# Fitting a nanobody to a DUF4376 protein

A tryptophan, with its broad ring and a ring NH able to donate a hydrogen bond, stands out in a largely helical site on a DUF4376 domain-containing protein from Sphingobium baderi. This protein is our target, and our binder is a 114-residue nanobody. Every structure and change in binding here is computed, and none is measured.

Target sequence: MDDLSLWRLVDGELVVCEAEPDPAKDWMNVKIDLDATLAGGFPSQYGPVDLRPGAKQVMMMAVALGQGIDLILLDNSIVTLTASELSDLMNAAFAWEQAQIMATQALRPQ

Starting nanobody: QVQLVESGGGLVQAGGSLRLSCAASGSILSNYFTGWYRQAPGKQRELVAAILPRGTTYYADSVKGRFTLSRDNAKNTVYLQMNSLKPEDTAVYYCNVVASDDYWGQGTQVTVSS

Structure prediction before any mutation:
């Protein structure tokens, strides 16, 4: 993040100073990226699948009932899925979401 | 199915530079966590650098300021620019993409002679 905190007055001129290492700020930026990544949805073959709790609940319920649905994606497109296709999608989405979280957690400073 | 191909390794004198490439089949690098790992003989594989889906970069302390990660989404390729190389950087370097499955390249050897 480049902001005004990186500027210093040196001999009456504003200059960009080298940022000091800050592991807590670096970790915060990584978490912001993860949060934005998950909010952008699972990048499926159909498009970006909404993974917010409400959207997950609708999909999980449809799978449990053995029903297909018309699924509205985060880009506002609509895809018609059978129960089997929806189940496959949900398995991939869950695996993707967990993998992003775990890969990002590995970057946590000790 | 995604395949990753690393290239750009080789033998270089200490203080030299190399640029590694990781090319992926399919257009997934812009949406996925992509990491460079390395494994030296007798050591555990370690994460060297990563670029997150939104472009945030991470570098291990041992390489900060010397290595720079970049991504070219049009070519579906991630690059690792390695400058001021040291003998301690000698290792097989692996590209990793974290999707629903974990994808790994075959590795490229980097050897830094003193």
């Amino acid at each position: 993040m480049d902001d005004l905190s990186l500027w210093r007055l040196v001999d009456g001129e504003l200059v960009v100073c080298e940022a000091e290492p800050d592991p807590a700020k670096d970790w915060m930026n990584v978490k912001i990226d993860l949060d934005a990544t998950l909010a952008g949805g699972f990048p499926s073959q159909y498009g970006p699948v909404d993974l917010r709790p409400g959207a997950k609940q609708v999909m999980m319920m449809a799978v449990a009932l053995g029903q297909g649905i018309d699924l509205i994606l985060l880009d506002n497109s609509i895809v018609t899925l059978t129960a089997s296709e929806l189940s496959d999608l949900m398995n991939a989405a869950f695996a993707w979401e967990q993998a992003q979280i775990m890969a990002t957690q590995a970057l946590r400073p000790q | 199915q995604v395949q990753l191909v690393e290239s750009g390794g080789g033998l270089v004198q200490a203080g030299g530079s190399l640029r590694l490439s990781c090319a992926a089949s399919g257009s997934i690098l812009s949406n996925y966590f992509t990491g460079w790992y390395r494994q030296a003989p007798g050591k555990q594989r370690e994460l060297v650098a990563a670029i997150l889906p939104r472009g945030t970069t991470y570098y291990a302390d041992s390489v900060k300021g010397r290595f720079t990660l970049s991504r070219d989404n049009a070519k579906n390729t991630v690059y690792l620019q390695m400058n001021s190389l040291k003998p301690e950087d000698t290792a097989v370097y692996y590209c990793n993409v974290v999707a629903s499955d974990d994808y790994w390249g075959q590795g490229t050897q980097v050897t830094v002679s003193s």

Residues are numbered sequentially along each chain, without an antibody numbering scheme. Substitutions are always in the binder. Each variant is made from and compared with the template, the best design so far.

## 1. G55->Y

Problem. In CDR2, the backbone of G55 hydrogen-bonds to target D33. Which way does predicted binding move with G55->Y?

Solution. Downward. The tyrosine only grazes D33 and the hydrogen bond disappears. Elsewhere, binder F33 gains a backbone bond to target Q100, while binder S100 leaves target W96. A bulky ring probably keeps this part of the loop from settling against the aspartate.

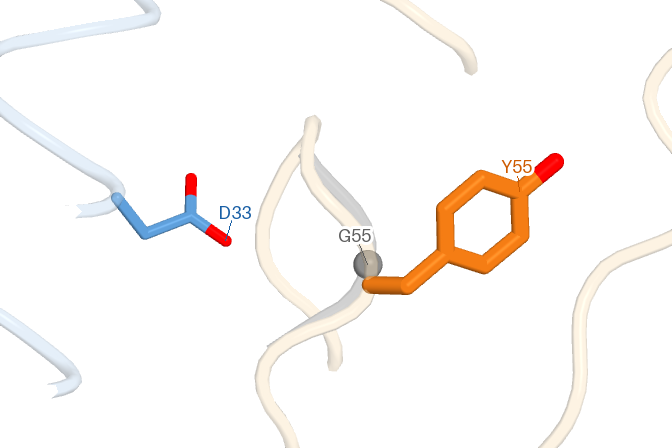
G55->Y beside target D33, with the old side chain in gray, the new one in orange and target residues in blue. Throughout, dashed lines are the polar contacts of just the one model drawn; a bond that most other predictions lack is treated as absent in the text.

## 2. Y32->L/Y58->L

Problem. Y32 in CDR1 rests against target P43 and W96, and Y58 in CDR2 against target L107. Is predicted binding better after Y32->L/Y58->L?

Solution. No, it is far worse. The complex cannot be modelled with confidence, so there are no new contacts to read. Losing both aromatic rings may remove too much supporting surface, but we cannot divide the blame.

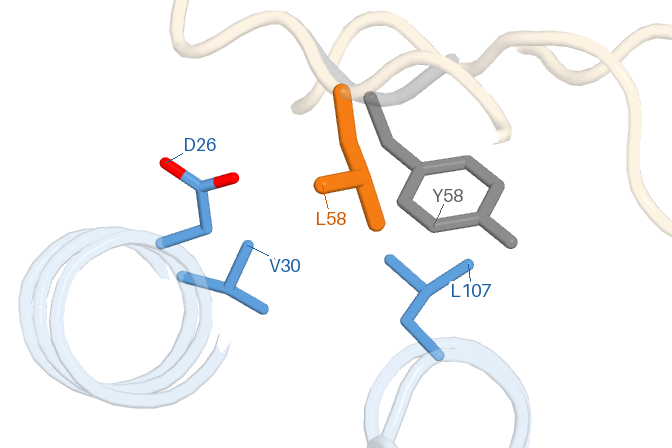
Y58->L near target D26, V30 and L107.

## 3. Y32->H

Problem. Y32 still lies against target P43 and W96. After Y32->H, how well is the nanobody expected to bind?

Solution. Probably better than before. Histidine trades that packing for a hydrogen bond to W96. Binder F33 gains a backbone bond to target Q100 and contact with target T104, although binder S100 leaves W96. A smaller, polar side chain seems to suit the tryptophan and may let neighbouring F33 settle closer. This variant becomes the template.

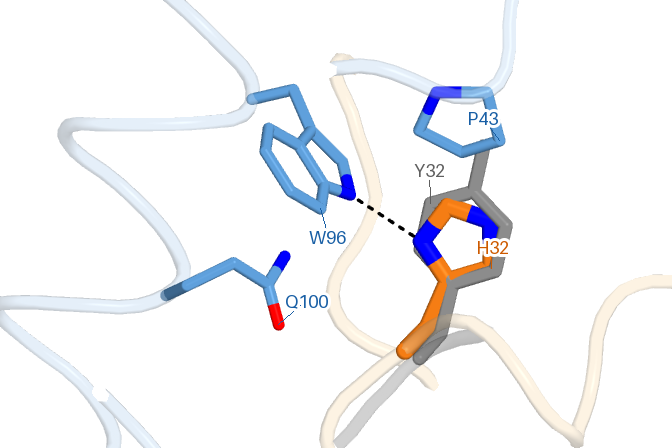
Y32->H with target P43, W96 and Q100.

## 4. Y58->W/V98->Q

Problem. Y58 touches target L107. V98 in CDR3 sits against target A99 and A103, and its backbone bonds to target Q100. Would you tag the prediction for Y58->W/V98->Q better, worse or tie?

Solution. Better. W58 keeps the L107 contact. Q98 keeps the backbone bond but loses both alanines, and binder F33 leaves target T104. The contacts alone do not explain the gain. The larger ring may cover the leucine more fully, but either substitution could be responsible. Both enter the template.

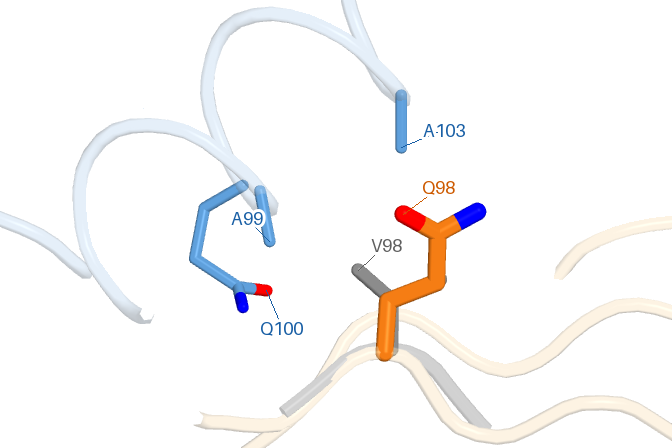
V98->Q with target A99, Q100 and A103.

## 5. S100->G

Problem. S100 in CDR3 touches target A92 and hydrogen-bonds to its backbone. If the binder carried S100->G, would predicted binding get stronger?

Solution. No, it would stay about the same. Glycine merely brushes target A95, W96 and A99, and binder H32 loses its bond to W96. Meanwhile, binder F33 and Q98 pick up target T104 and A103, respectively, which may offset the losses. The template keeps its serine.

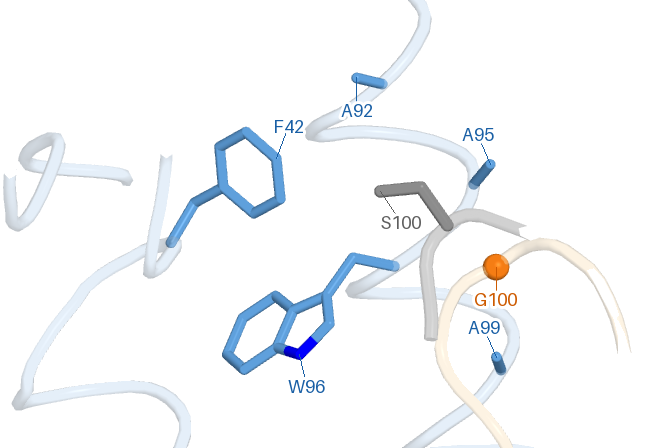
S100->G near target F42, A92, A95, W96 and A99.

## 6. T56->Y/A99->T

Problem. T56 in CDR2 nestles against target N29, V30 and D33, bonding to D33 through both backbone and side chain. Binder A99 in CDR3 only skims target A95, W96 and A99. In which direction does T56->Y/A99->T shift predicted binding?

Solution. Downward. Y56 reaches target D26 and bonds to it, but gives up the side-chain bond to D33. T99 stays as peripheral as the alanine. Threonine's short reach to D33 may be worth more than the added contact, although a cost from T99 cannot be excluded.

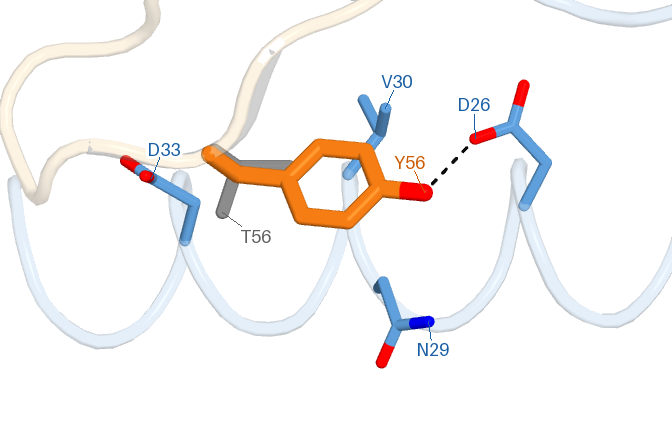
T56->Y with target D26, N29, V30 and D33.

## 7. N31->G/F33->L

Problem. In CDR1, N31 touches target P43 and its backbone bonds to target W96. Binder F33 spans target A103 and L107, with a backbone bond to target Q100. Does N31->G/F33->L improve predicted binding?

Solution. No, it makes it much worse. Both backbone bonds survive, but G31 loses P43 and L33 falls short of L107. New contacts, binder H32 with target W96 and binder Q98 with target A103, do not compensate. Lost packing is a plausible cause, and glycine may also loosen the loop.

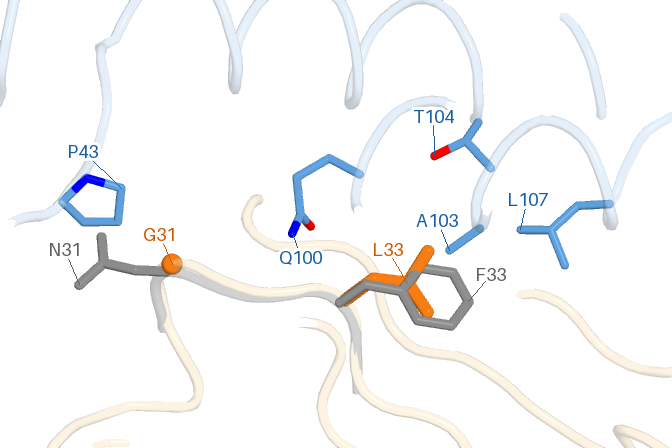
N31->G/F33->L near target P43, Q100, A103, T104 and L107.

## 8. P53->V/W58->Y

Problem. In CDR2, P53 leans on target T37 and W58 on target L107. How well should the nanobody bind after P53->V/W58->Y, by prediction?

Solution. Probably less well than before. Both replacements keep their partners, and binder H32 and Q98 even add packing with target W96 and A103, respectively. The contacts therefore offer no explanation. Either proline's rigidity or tryptophan's larger surface could be what is missed.

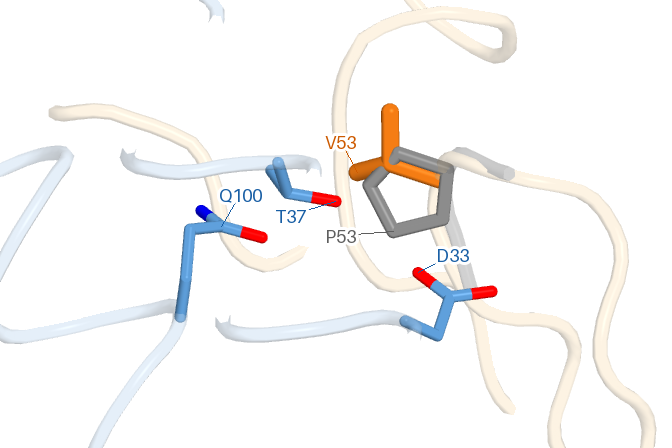
P53->V near target D33, T37 and Q100.

## 9. N31->I/P53->R

Problem. N31 meets target P43 and bonds through its backbone to target W96, while P53 meets target T37. Is N31->I/P53->R predicted to be better, worse or a tie?

Solution. Worse, by a wide margin. No reliable binding arrangement emerges. A long, charged arginine may not fit where compact proline sits, or branched isoleucine may disturb CDR1. This pair cannot distinguish the two possibilities.

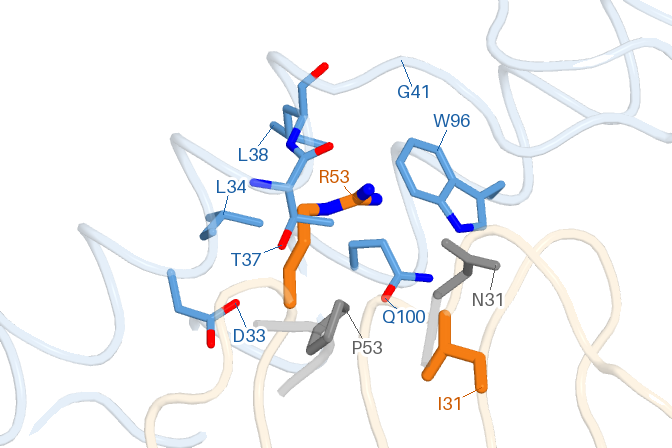
N31->I/P53->R laid onto the earlier design's pose, near target D33, L34, T37, L38, G41, W96 and Q100.

## 10. L52->W/W58->F

Problem. L52 in CDR2 fits against target V30 and D33, and W58 against target L107. Would L52->W/W58->F strengthen predicted binding?

Solution. No, it would weaken it greatly. The nanobody's placement on the target becomes uncertain. Tryptophan may overfill the space that leucine occupies, though the smaller ring at binder position 58 could also contribute.

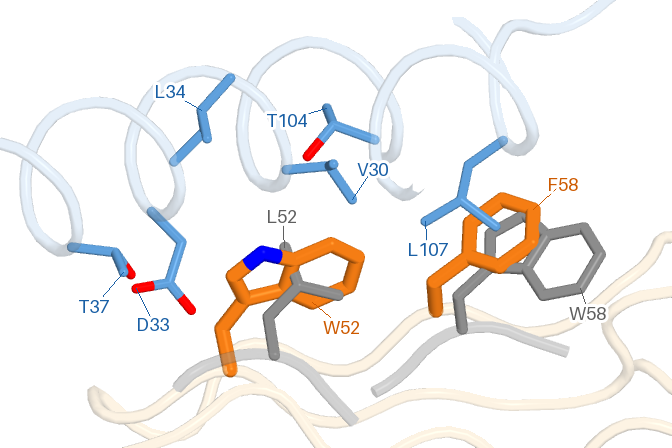
L52->W/W58->F near target V30, D33, L34, T37, T104 and L107.

## 11. H32->N/D102->R

Problem. H32 hydrogen-bonds to target W96, while D102 in CDR3 has no lasting contact with the target. What direction does predicted binding take with H32->N/D102->R?

Solution. Upward. N32 preserves the W96 bond with a smaller side chain, and binder Q98 gains contact with target A103. R102 also stays clear of the target. Asparagine may fit more easily, but the charge reversal could help indirectly, since the target is acidic overall. Both substitutions join the template.

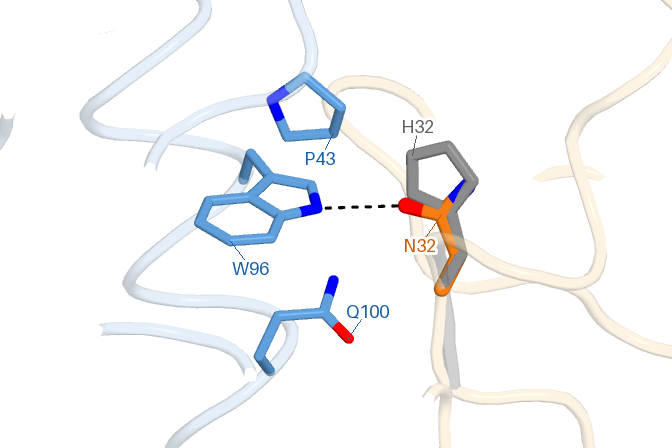
H32->N with target P43, W96 and Q100.

## 12. L52->Y/S100->E

Problem. L52 contacts target V30 and D33, and S100 touches target A92 and bonds to its backbone. Is binding expected to be better after L52->Y/S100->E?

Solution. No, it is much worse. Y52 adds contact with target L107 and a hydrogen bond to target T104. E100 reaches target F42 but loses the A92 bond. Meanwhile, binder N31 loses its backbone bond to target W96, and binder F33 loses L107. A large ring at position 52 may displace CDR1, and glutamate may sit poorly among nonpolar neighbours. New contacts can come at the expense of existing ones.

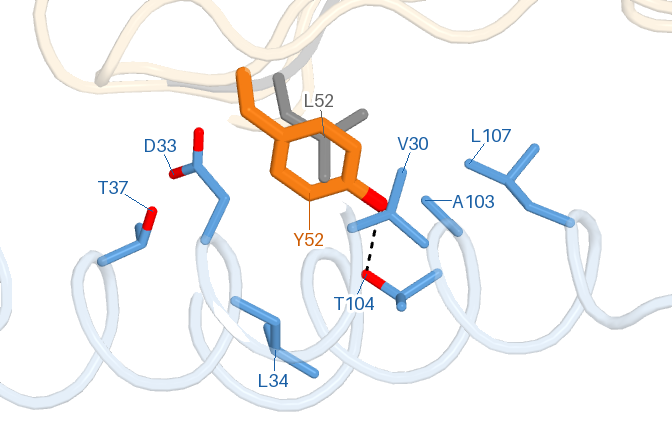
L52->Y near target V30, D33, L34, T37, A103, T104 and L107.

## 13. P53->V/R102->I

Problem. P53 rests on target T37, and R102 has no steady partner on the target. After P53->V/R102->I, how well is the nanobody predicted to bind?

Solution. Probably about as well as before. V53 keeps T37, and I102 remains out of contact. Unless the effects cancel, neither proline nor the positive charge is essential. This points tentatively to W58->Y as the cost in variant 8, although the template has since changed. Neither substitution is kept.

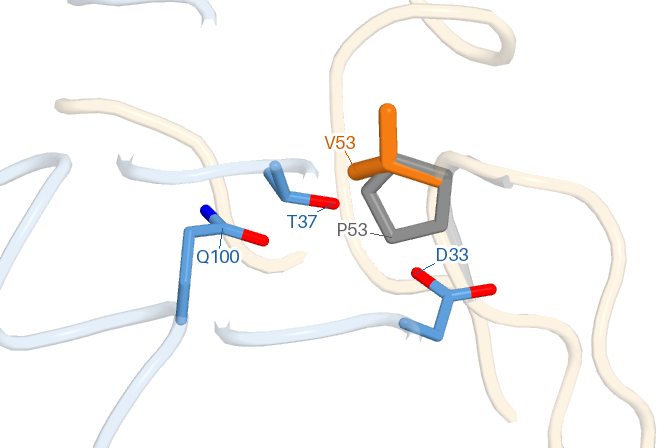
P53->V with target D33, T37 and Q100.

## 14. S100->G

Problem. S100 still touches and bonds to target A92, but the template now carries N32 and R102. How would you tag the prediction for S100->G here: better, worse or tie?

Solution. Tie. Glycine again makes only glancing contact with target A95, W96 and A99, while binder N32 gains a bond to target Q100. Similar results on two templates suggest that the A92 bond is dispensable or easily compensated. Serine stays.

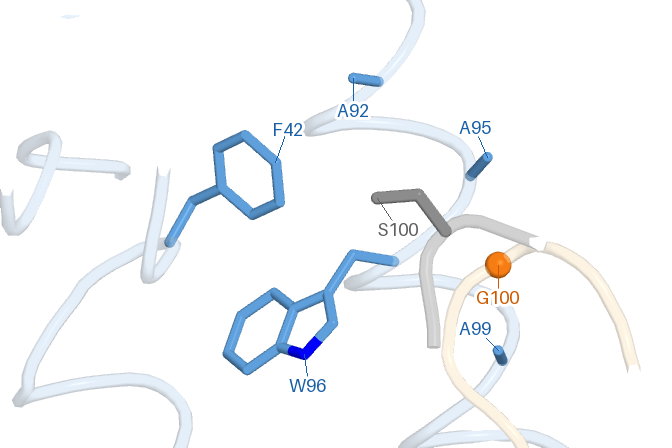
S100->G beside target F42, A92, A95, W96 and A99.

## 15. G55->S

Problem. The backbone of G55 bonds to target D33. If the binder carried G55->S, would its predicted binding be stronger?

Solution. No, it would be about the same. Serine retains the backbone bond that tyrosine loses in variant 1. The position appears to accept a small side chain, provided the backbone can still reach D33. The template keeps glycine.

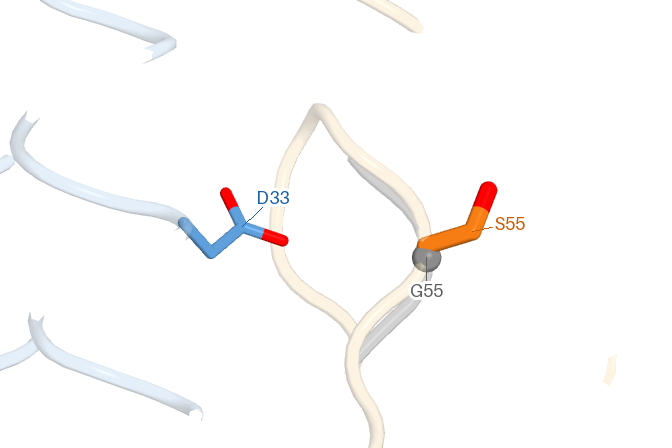
G55->S beside target D33.

## 16. R54->K

Problem. R54 in CDR2 lies along target D33 and A36, and its backbone bonds to D33. Which way does R54->K move predicted binding?

Solution. Neither way, to any clear degree. Lysine reproduces all these contacts. A backbone bond and a long, positively charged side chain are common to both residues, so arginine's particular tip probably adds little. The template is unchanged.

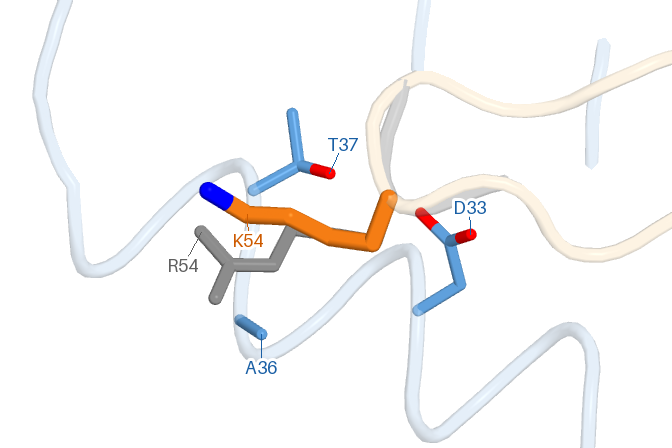
R54->K with target D33, A36 and T37.

## 17. N32->Y/Q98->V

Problem. N32 bonds to target W96, and Q98 touches target A103 while its backbone bonds to target Q100. Is predicted binding better after N32->Y/Q98->V, which restores two starting residues?

Solution. No, it is worse. Y32 returns to lying against target P43 and W96, without the hydrogen bond. V98 keeps the existing contacts and adds target A99, while binder S100 loses its packing with target A92. Variant 3 makes the tyrosine the likelier cause, but valine's share is unresolved.

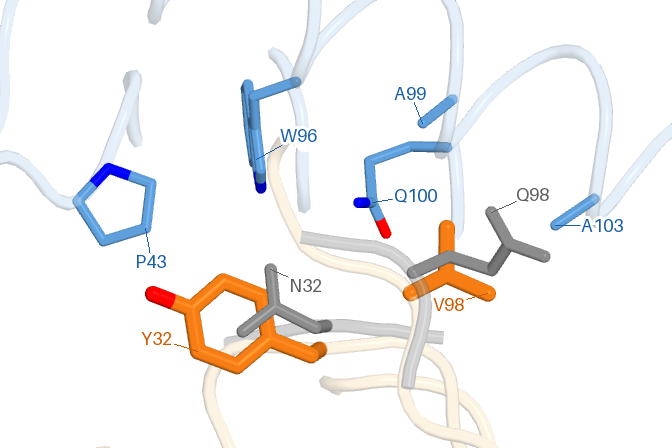
N32->Y/Q98->V with target P43, W96, A99, Q100 and A103.

## What this target wants

The best design overall is variant 11, which differs from the start by Y32->N/Y58->W/V98->Q/D102->R. Its interface is modelled with confidence, and its predicted binding is far better than that of the starting nanobody.

Final nanobody: QVQLVESGGGLVQAGGSLRLSCAASGSILSNNFTGWYRQAPGKQRELVAAILPRGTTWYADSVKGRFTLSRDNAKNTVYLQMNSLKPEDTAVYYCNVQASDRYWGQGTQVTVSS

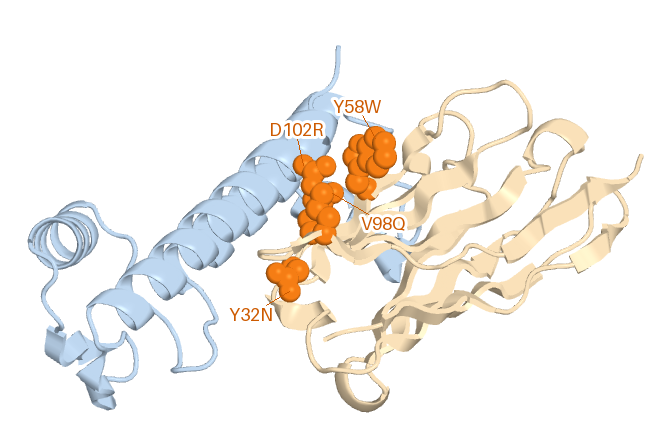
The whole final complex, with the target in pale blue, the binder in pale orange and side chains that differ from the start as orange spheres.

At target W96, the predictions favor a compact hydrogen-bonding partner, histidine or asparagine, at binder position 32. Next door, they favor keeping N31 against target P43. Target A103 and L107 offer a nonpolar patch that seems to suit aromatic rings, with binder F33 across both and W58 on the leucine. The backbones of binder F33 and Q98 hold target Q100.

Around target D33, the predictions favor preserving the backbone bonds from binder positions 54 to 56. That suggests arginine or lysine at 54, glycine or serine at 55, and threonine at 56, with leucine at 52 and proline or valine at 53. Binder position 100 tolerates serine or glycine, and 102 shows no clear preference.

The predictions argue against large rings at binder positions 52, 55 and 56, and against shrinking those at 33 and 58. Arginine at 53 and glutamate at 100 are also suspect. Of these warnings, only tyrosine at 55 is tested alone, so the rest remain inferences from paired substitutions.